The target is a YcfA family protein, with the sequence: MGKYEKLLFQILRGSSDANISFSDLVKLLSHFGFEMRVKGSHHIFRKDGVEERPNLQKEGSKAKPYQVKQVRNLILKYKLGDEE

The starting binder is a nanobody, numbered sequentially along its chain: QVQLVESGGGLVQAGGSLRLSCAASESISSIGAMGWFRQAPGPEREFVATIYTVGDLTYYRNSVKGRFTISRDNAKNTVYLQMNNMKPEDTAVYYCAAGGLLRPRRVEKYDYWGQGTQVTVSS

Predicted structure:
């Protein structure tokens, strides 16, 4: 199981939300086809077919648990990875 | 190294039902994703359905959505495919597979495969 497969697994289990790298979370969104703009410390994401435009503010090396929960909810709501 | 063993294949009349089982040699809660592919005569295995072994994510080929249901029992290390309202075009060898996190529809993303079980739907 590769790095981002392990990360997805951790996020879906929900048992390690406080111990997720911010940069790895950002790269996971890229793997799901989000485009990103950076404005100051804000990382703003967009993907066709996804209504939400997540705005993740970097505050250190770890993602905040609420940011991880936000990403998990997007994965579940849109079944990210469902593309051919 | 994960070993996968399918069972439950056979002959069914059109409109009938079958349930396939896939037993894994290791805990499926550590595997990530498991699914079913099928191969009619031809070179490629066709995606049917995948379930993640954590969370509440299932993925289906459009032509089976509403007719087939994938499920799991982590305690038994087993994934099931309930196939209802079967059609002659569902006739194929069905393969259980493990892998596919991030891209569950992509056959090349699955690392472990069963030997296959024949499903034949008569008209």
């Amino acid at each position: 199981m590769g790095k981002y497969e392990k990360l997805l697994f951790q996020i879906l289990r929900g048992s390690s939300d406080a111990n997720i790298s911010f940069s790895d979370l950002v790269k996971l969104l890229s793997h799901f086809g989000f485009e990103m703009r950076v404005k100051g410390s804000h990382h703003i994401f967009r993907k066709d077919g996804v209504e939400e435009r997540p705005n993740l503010q970097k505050e250190g090396s770890k993602a905040k648990p609420y940011q991880v929960k936000q990403v998990r909810n997007l994965i579940l709501k849109y079944k990210l990875g469902d593309e051919e | 190294q994960v070993q996968l063993v399918e069972s439950g294949g056979g002959l069914v009349q059109a409109g009938g039902s079958l349930r396939l089982s896939c037993a894994a040699s290791e805990s499926i809660s550590s595997i990530g994703a498991m699914g079913w592919f099928r191969q009619a005569p031809g070179p490629e295995r066709e995606f049917v359905a995948t379930i993640y072994t954590v969370g509440d994510l299932t993925y289906y080929r459009n032509s089976v959505k509403g007719r087939f249901t994938i499920s799991r029992d982590n305690a038994k290390n087993t994934v099931y495919l309930q196939m209802n309202n079967m059609k002659p075009e569902d006739t194929a060898v069905y393969y259980c597979a493990a892998g596919g996190l991030l891209r569950p529809r992509r056959v090349e993303k699955y690392d472990y495969w069963g030997q296959g079980t024949q499903v034949t739907v008569s008209s």

The structures and effects described here come from a computational model, so they are plausible predictions that no experiment has checked.

We begin with a mutant that has phenylalanine in place of the binder's Ser29 and aspartate in place of Thr58, and it is predicted to improve binding. In CDR2, Thr58 makes a backbone hydrogen bond to the target's Lys79. Aspartate keeps that bond and adds a salt bridge to the same lysine. In CDR1, Ser29 only grazes the target's Phe9 and Arg13, and phenylalanine only grazes Phe9. The new charge pair is the likelier source of the gain, though neither replacement is tested alone. Both go forward in the running best.

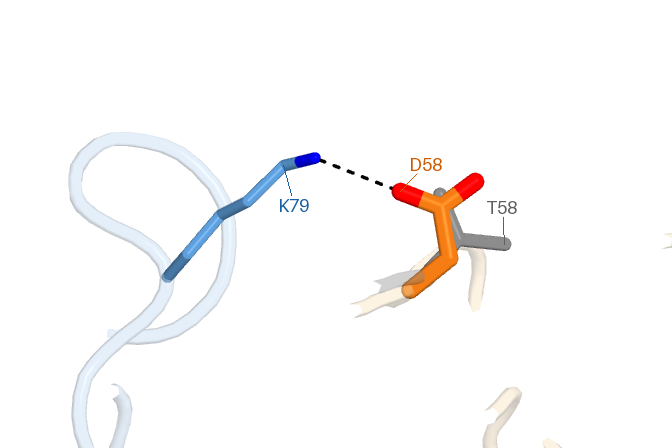
Aspartate in place of Thr58, with the old side chain gray, the new one orange and the target's Lys79 blue. Dashes in these pictures mark polar contacts in a single prediction; the text follows the consensus of the predictions, so the two can differ.

Next come tyrosine in place of Ser30 and histidine in place of Arg105, which together are predicted to impair binding severely. Ser30, in CDR1, hardly reaches the target's Met1 and Phe9. Arg105, in CDR3, lies against Asp82 and Glu84 in the target's acidic tail and forms a salt bridge with Asp82. Histidine is shorter and mostly uncharged, so it probably cannot keep that bridge. But this mutant has no reliable modelled position on the target, and either replacement could be responsible.

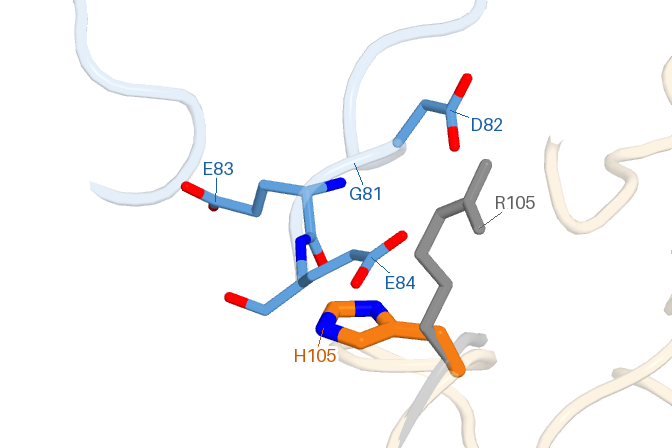
Histidine in place of Arg105, overlaid on the earlier design's pose beside the target's Gly81, Asp82, Glu83 and Glu84.

With valine in place of Arg105 as the only replacement, the prediction is a large loss of binding. The model cannot settle on an arrangement for the complex, so we have no new contacts to inspect. We can infer that a short hydrocarbon side chain offers the target's Asp82 and Glu84 neither the reach nor the positive charge of arginine.

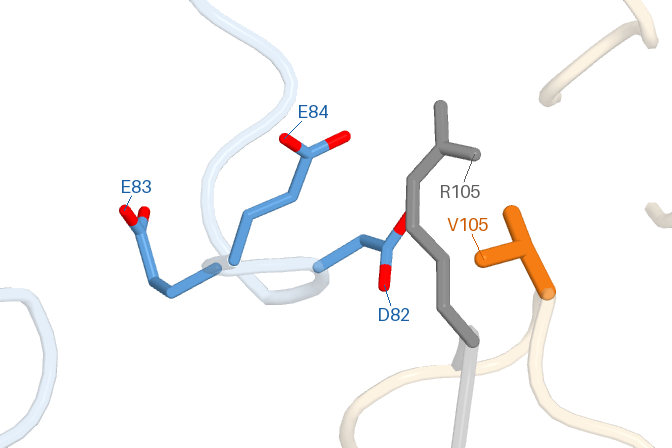
Valine in place of Arg105, near the target's Asp82, Glu83 and Glu84.

Proline in place of Arg105 is also predicted to impair binding greatly, and again the binder's placement is uncertain. Proline restricts the backbone and could reshape CDR3. The simpler reading, though, is that histidine, valine and proline all take away a long, positively charged partner for the target's acidic tail.

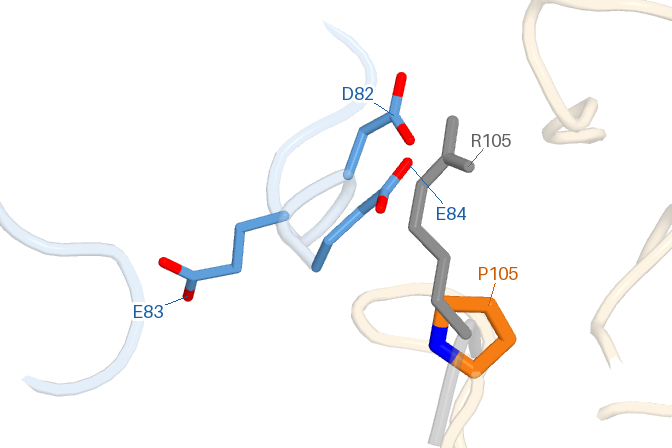
Proline in place of Arg105, superimposed on the earlier design's pose with the target's Asp82, Glu83 and Glu84.

Staying in CDR3, we have arginine in place of Leu101 and alanine in place of Arg106, a pair predicted to impair binding sharply. Leu101 rests against the target's Met1 and the helix residues Glu5, Leu8 and Phe9. Arginine keeps only Glu5, with no salt bridge despite their opposite charges. Alanine gives up the faint contact of Arg106 with the target's Glu84.

Elsewhere, the binder's Phe29, Tyr52 and Leu102 gain contacts, while its Arg103 loses a hydrogen bond to the target's His31. Lost hydrophobic packing at position 101 may contribute, but we cannot separate the two replacements.

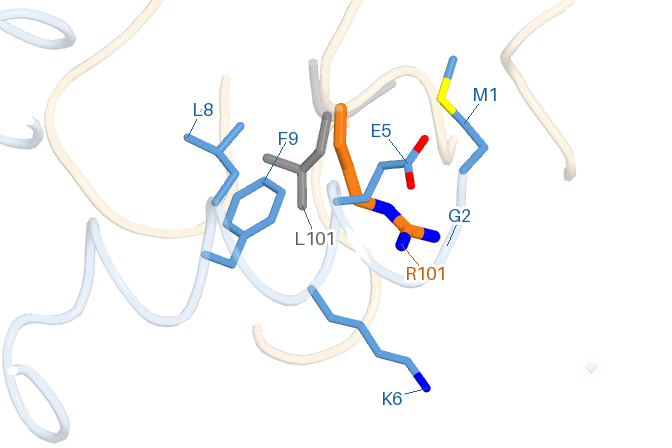
Arginine in place of Leu101, among the target's Met1, Gly2, Glu5, Lys6, Leu8 and Phe9.

Over in CDR2, leucine in place of Tyr52 is predicted to weaken binding a great deal. The tyrosine sits against the target's Leu8 and Leu12, a helical turn apart, whereas leucine only brushes Leu12. The binder's Arg103 gains a backbone hydrogen bond with the target's Gly81, but Leu57, Tyr59 and Leu101 of the binder each lose a contact. Being hydrophobic is apparently not enough here, and the ring's length and broad face probably matter.

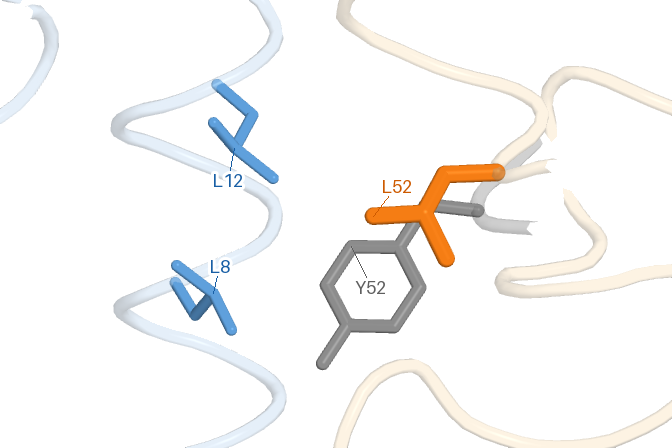
Leucine in place of Tyr52, facing the target's Leu8 and Leu12.

Now take tryptophan in place of Phe29, in CDR1. This is predicted to impair binding heavily. Phenylalanine skims the target's Phe9, and tryptophan skims both Phe9 and Arg13. Such light contacts do not explain so large an effect.

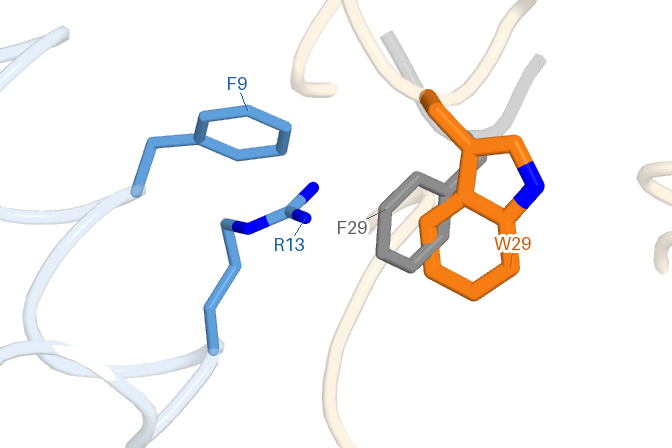
Tryptophan in place of Phe29, with the target's Phe9 and Arg13.

Glutamine in place of Arg103, in CDR3, is predicted to impair binding. Arginine hydrogen-bonds to the backbone of the target's His31, while glutamine loses that bond and makes only glancing contact with the target's Gly81. Glutamine can donate hydrogen bonds too, so its shorter reach may be the trouble.

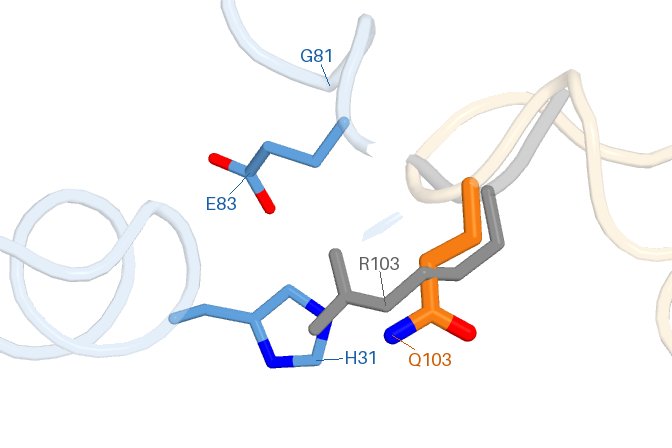
Glutamine in place of Arg103, near the target's His31, Gly81 and Glu83.

The next mutant combines isoleucine in place of Val54 with threonine in place of Arg105, and predicted binding falls steeply. Val54, in CDR2, nestles against the target's Phe9, Leu12 and Arg13. With no dependable structure for the mutant complex, we cannot tell whether isoleucine's extra carbon fits there. Given the other replacements of Arg105, losing that arginine could be enough by itself.

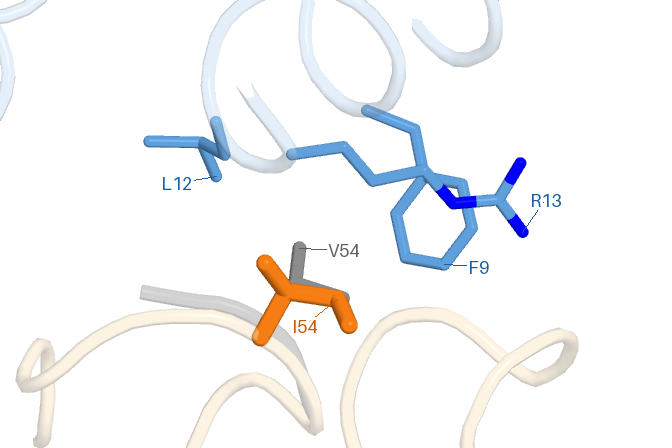
Isoleucine in place of Val54, beside the target's Phe9, Leu12 and Arg13.

Lysine in place of Tyr52, together with arginine in place of Val54, is predicted to impair binding severely. The original residues cover a largely hydrophobic stretch of the target's helix, made of Leu8, Phe9, Leu12 and Arg13. The new contacts cannot be modelled with confidence. Burying two positive charges there, near the target's own arginine, would plausibly be costly, although we do not know each one's share.

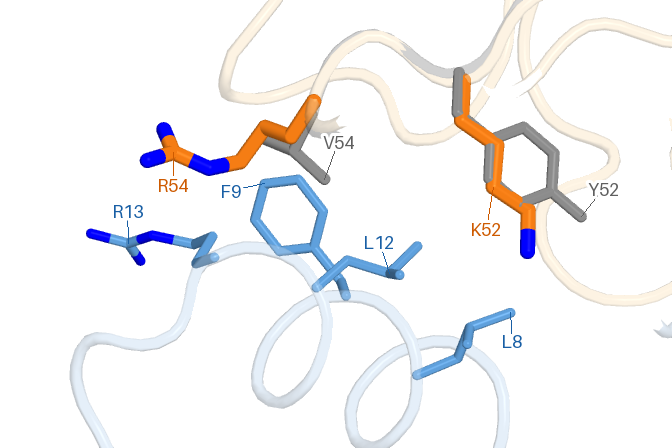
Lysine in place of Tyr52 and arginine in place of Val54, overlaid on the earlier design's pose with the target's Leu8, Phe9, Leu12 and Arg13.

For asparagine in place of Tyr52, the model predicts much poorer binding and finds no convincing way to seat the binder. A small polar amide is unlikely to cover the target's Leu8 and Leu12 as tyrosine does. Leucine, lysine and asparagine differ widely, but all lack an aromatic ring, which suggests that the ring is what suits this position.

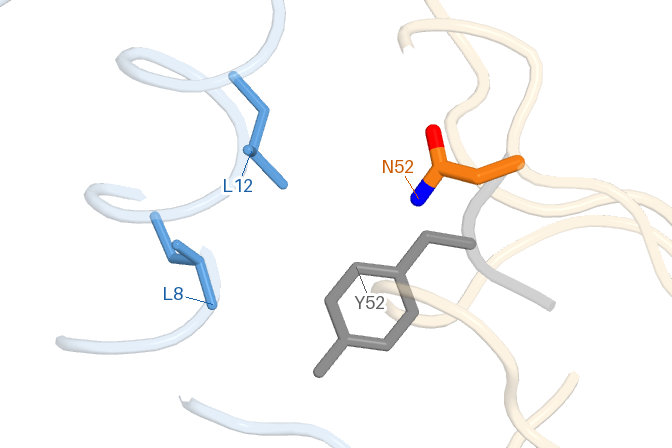
Asparagine in place of Tyr52, next to the target's Leu8 and Leu12.

Back in CDR3, aspartate in place of Leu101 is predicted to impair binding. Leucine's contacts with the target's Met1, Leu8 and Phe9 disappear, and the aspartate lies against the target's Glu5, where the two negative charges presumably repel. The binder's neighbouring Leu102 picks up the target's Leu28 and His31, which may cushion the loss.

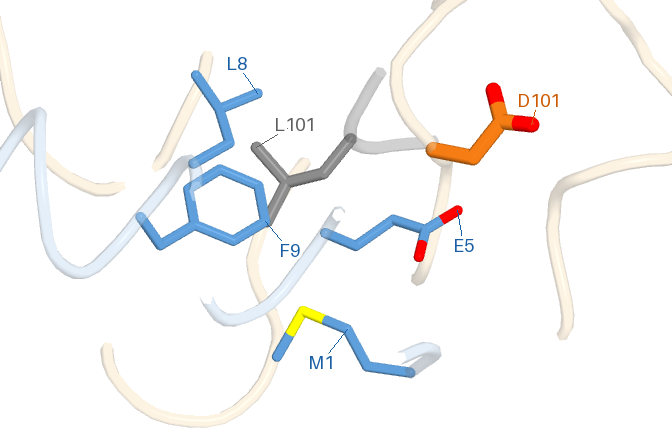
Aspartate in place of Leu101, among the target's Met1, Glu5, Leu8 and Phe9.

In CDR1, isoleucine in place of Gly32 is predicted to impair binding greatly. Glycine scarcely meets the target's Phe9, whereas isoleucine presses against Met1, Glu5 and Phe9. However, the binder's Leu101 loses exactly those partners, while its Leu102 gains the target's His31. The added bulk seems to compete with CDR3 for a surface that is already covered, so new contacts at one position need not be a net gain.

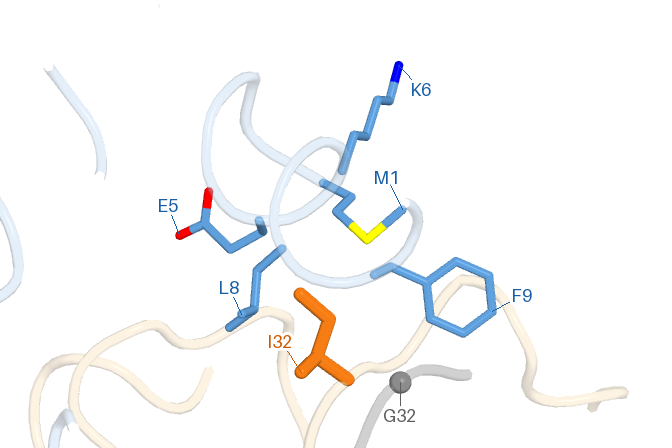
Isoleucine in place of Gly32, with the target's Met1, Glu5, Lys6, Leu8 and Phe9.

With isoleucine in place of Leu101, predicted binding is far weaker than for the running best. Both side chains contact the target's Met1, Glu5, Leu8 and Phe9, so the contacts leave this result unexplained. The two are isomers, and some detail of shape may be responsible.

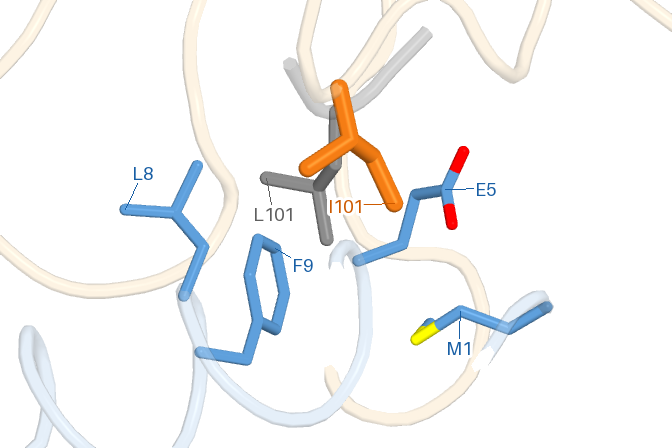
Isoleucine in place of Leu101, facing the target's Met1, Glu5, Leu8 and Phe9.

Further along CDR3, leucine in place of Arg103 and glutamate in place of Pro104 are together predicted to impair binding sharply. Leucine's side chain cannot make arginine's hydrogen bond to the backbone of the target's His31. Glutamate removes the proline ring that rests on the target's Gly81 and brings a negative charge toward the acidic tail. Either could hurt, and the modelled complex is too uncertain to say more.

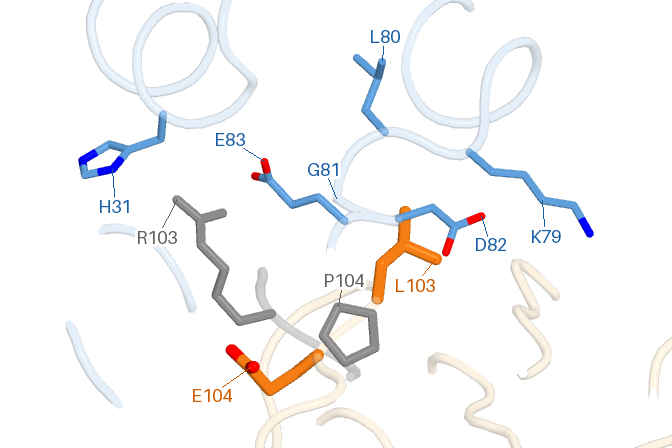
Leucine in place of Arg103 and glutamate in place of Pro104, laid over the earlier design's pose with the target's His31 and Lys79 through Glu83.

Then we have arginine in place of Gly32 and asparagine in place of Gly55, for which the prediction is a large drop in binding. The arginine finds no stable partner on the target. The asparagine, in CDR2, brushes the target's Leu12 as glycine does, and Leu76 just as lightly. Meanwhile the binder's Leu57 loses the target's Leu12, and its Leu101 loses Met1 and Glu5, although its Leu102 gains His31. One or both new side chains may be nudging the loops out of position.

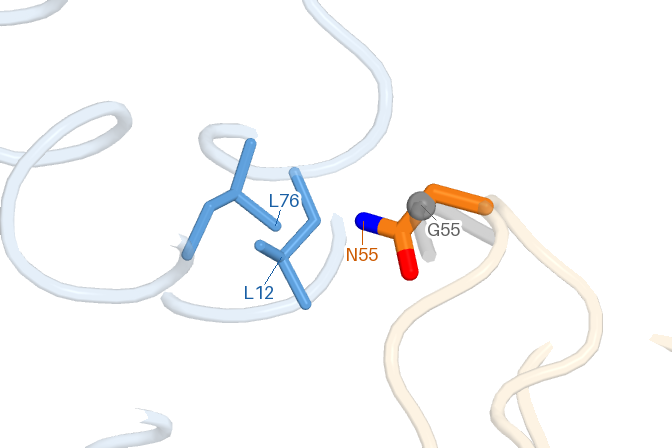
Asparagine in place of Gly55, near the target's Leu12 and Leu76.

Valine in place of Leu101 is predicted to improve binding, and this mutant becomes the running best. Where leucine lies against the target's Met1, Glu5, Leu8 and Phe9, valine only grazes Glu5 and Leu8, and the binder's Leu102 gains the target's His31. That gain also appears in several mutants that fare worse, so the contacts alone do not explain the improvement. Perhaps a small, uncharged side chain lets CDR3 settle in a way that the larger isoleucine and the charged aspartate and arginine do not.

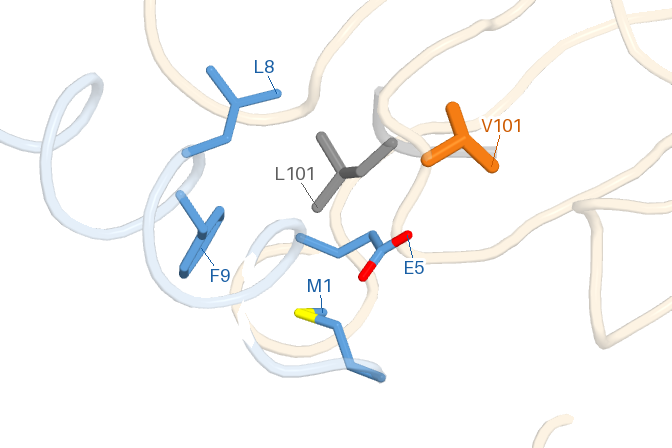
Valine in place of Leu101, beside the target's Met1, Glu5, Leu8 and Phe9.

The best design overall therefore carries phenylalanine in place of Ser29, aspartate in place of Thr58 and valine in place of Leu101. It is predicted to bind far better than the starting nanobody, and its interface is modelled with confidence.

Its sequence is: QVQLVESGGGLVQAGGSLRLSCAASESIFSIGAMGWFRQAPGPEREFVATIYTVGDLDYYRNSVKGRFTISRDNAKNTVYLQMNNMKPEDTAVYYCAAGGVLRPRRVEKYDYWGQGTQVTVSS

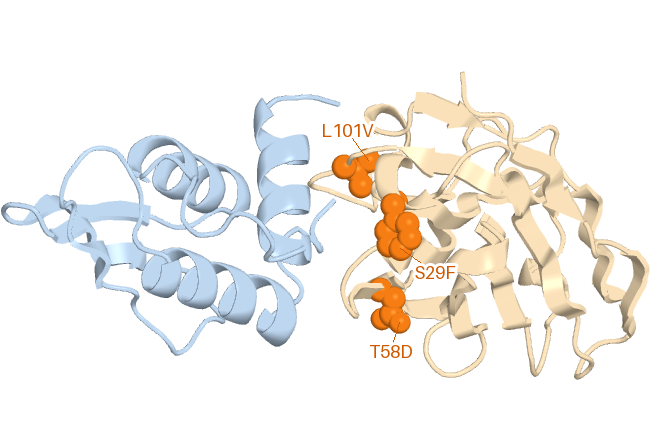
The whole final complex, with the target pale blue, the binder pale orange and the side chains that differ from the start as orange spheres.

So what does this target want from a binder? On its helices, the predictions favor hydrophobic side chains of particular shapes. The binder's aromatic Tyr52 covers the target's Leu8 and Leu12, and its Val54 meets Phe9, Leu12 and Arg13. Its Leu57 spans the target's Leu12, Leu76 and Lys79, and its Leu102 sits among the target's Tyr4, Glu5, Leu8, Leu28, His31 and Phe32.

Along the target's tail, the predictions favor complementary charges and hydrogen bonds. The binder's Asp58 pairs with the target's Lys79, and its Arg105 with Asp82. Its Tyr59 and Arg106 bond to the target's backbone at Leu80 and Glu84 respectively, and its Pro104 rests on Gly81. Nearby, the binder's long Arg103 reaches the backbone of the target's His31.

At the margins, the predictions favor valine at binder position 101, glycine at 32 and phenylalanine over tryptophan at 29. They argue against giving up the ring of Tyr52, removing Arg103 or Arg105, putting charges against the target's hydrophobic helix face, and adding bulk where another binder loop already covers the surface.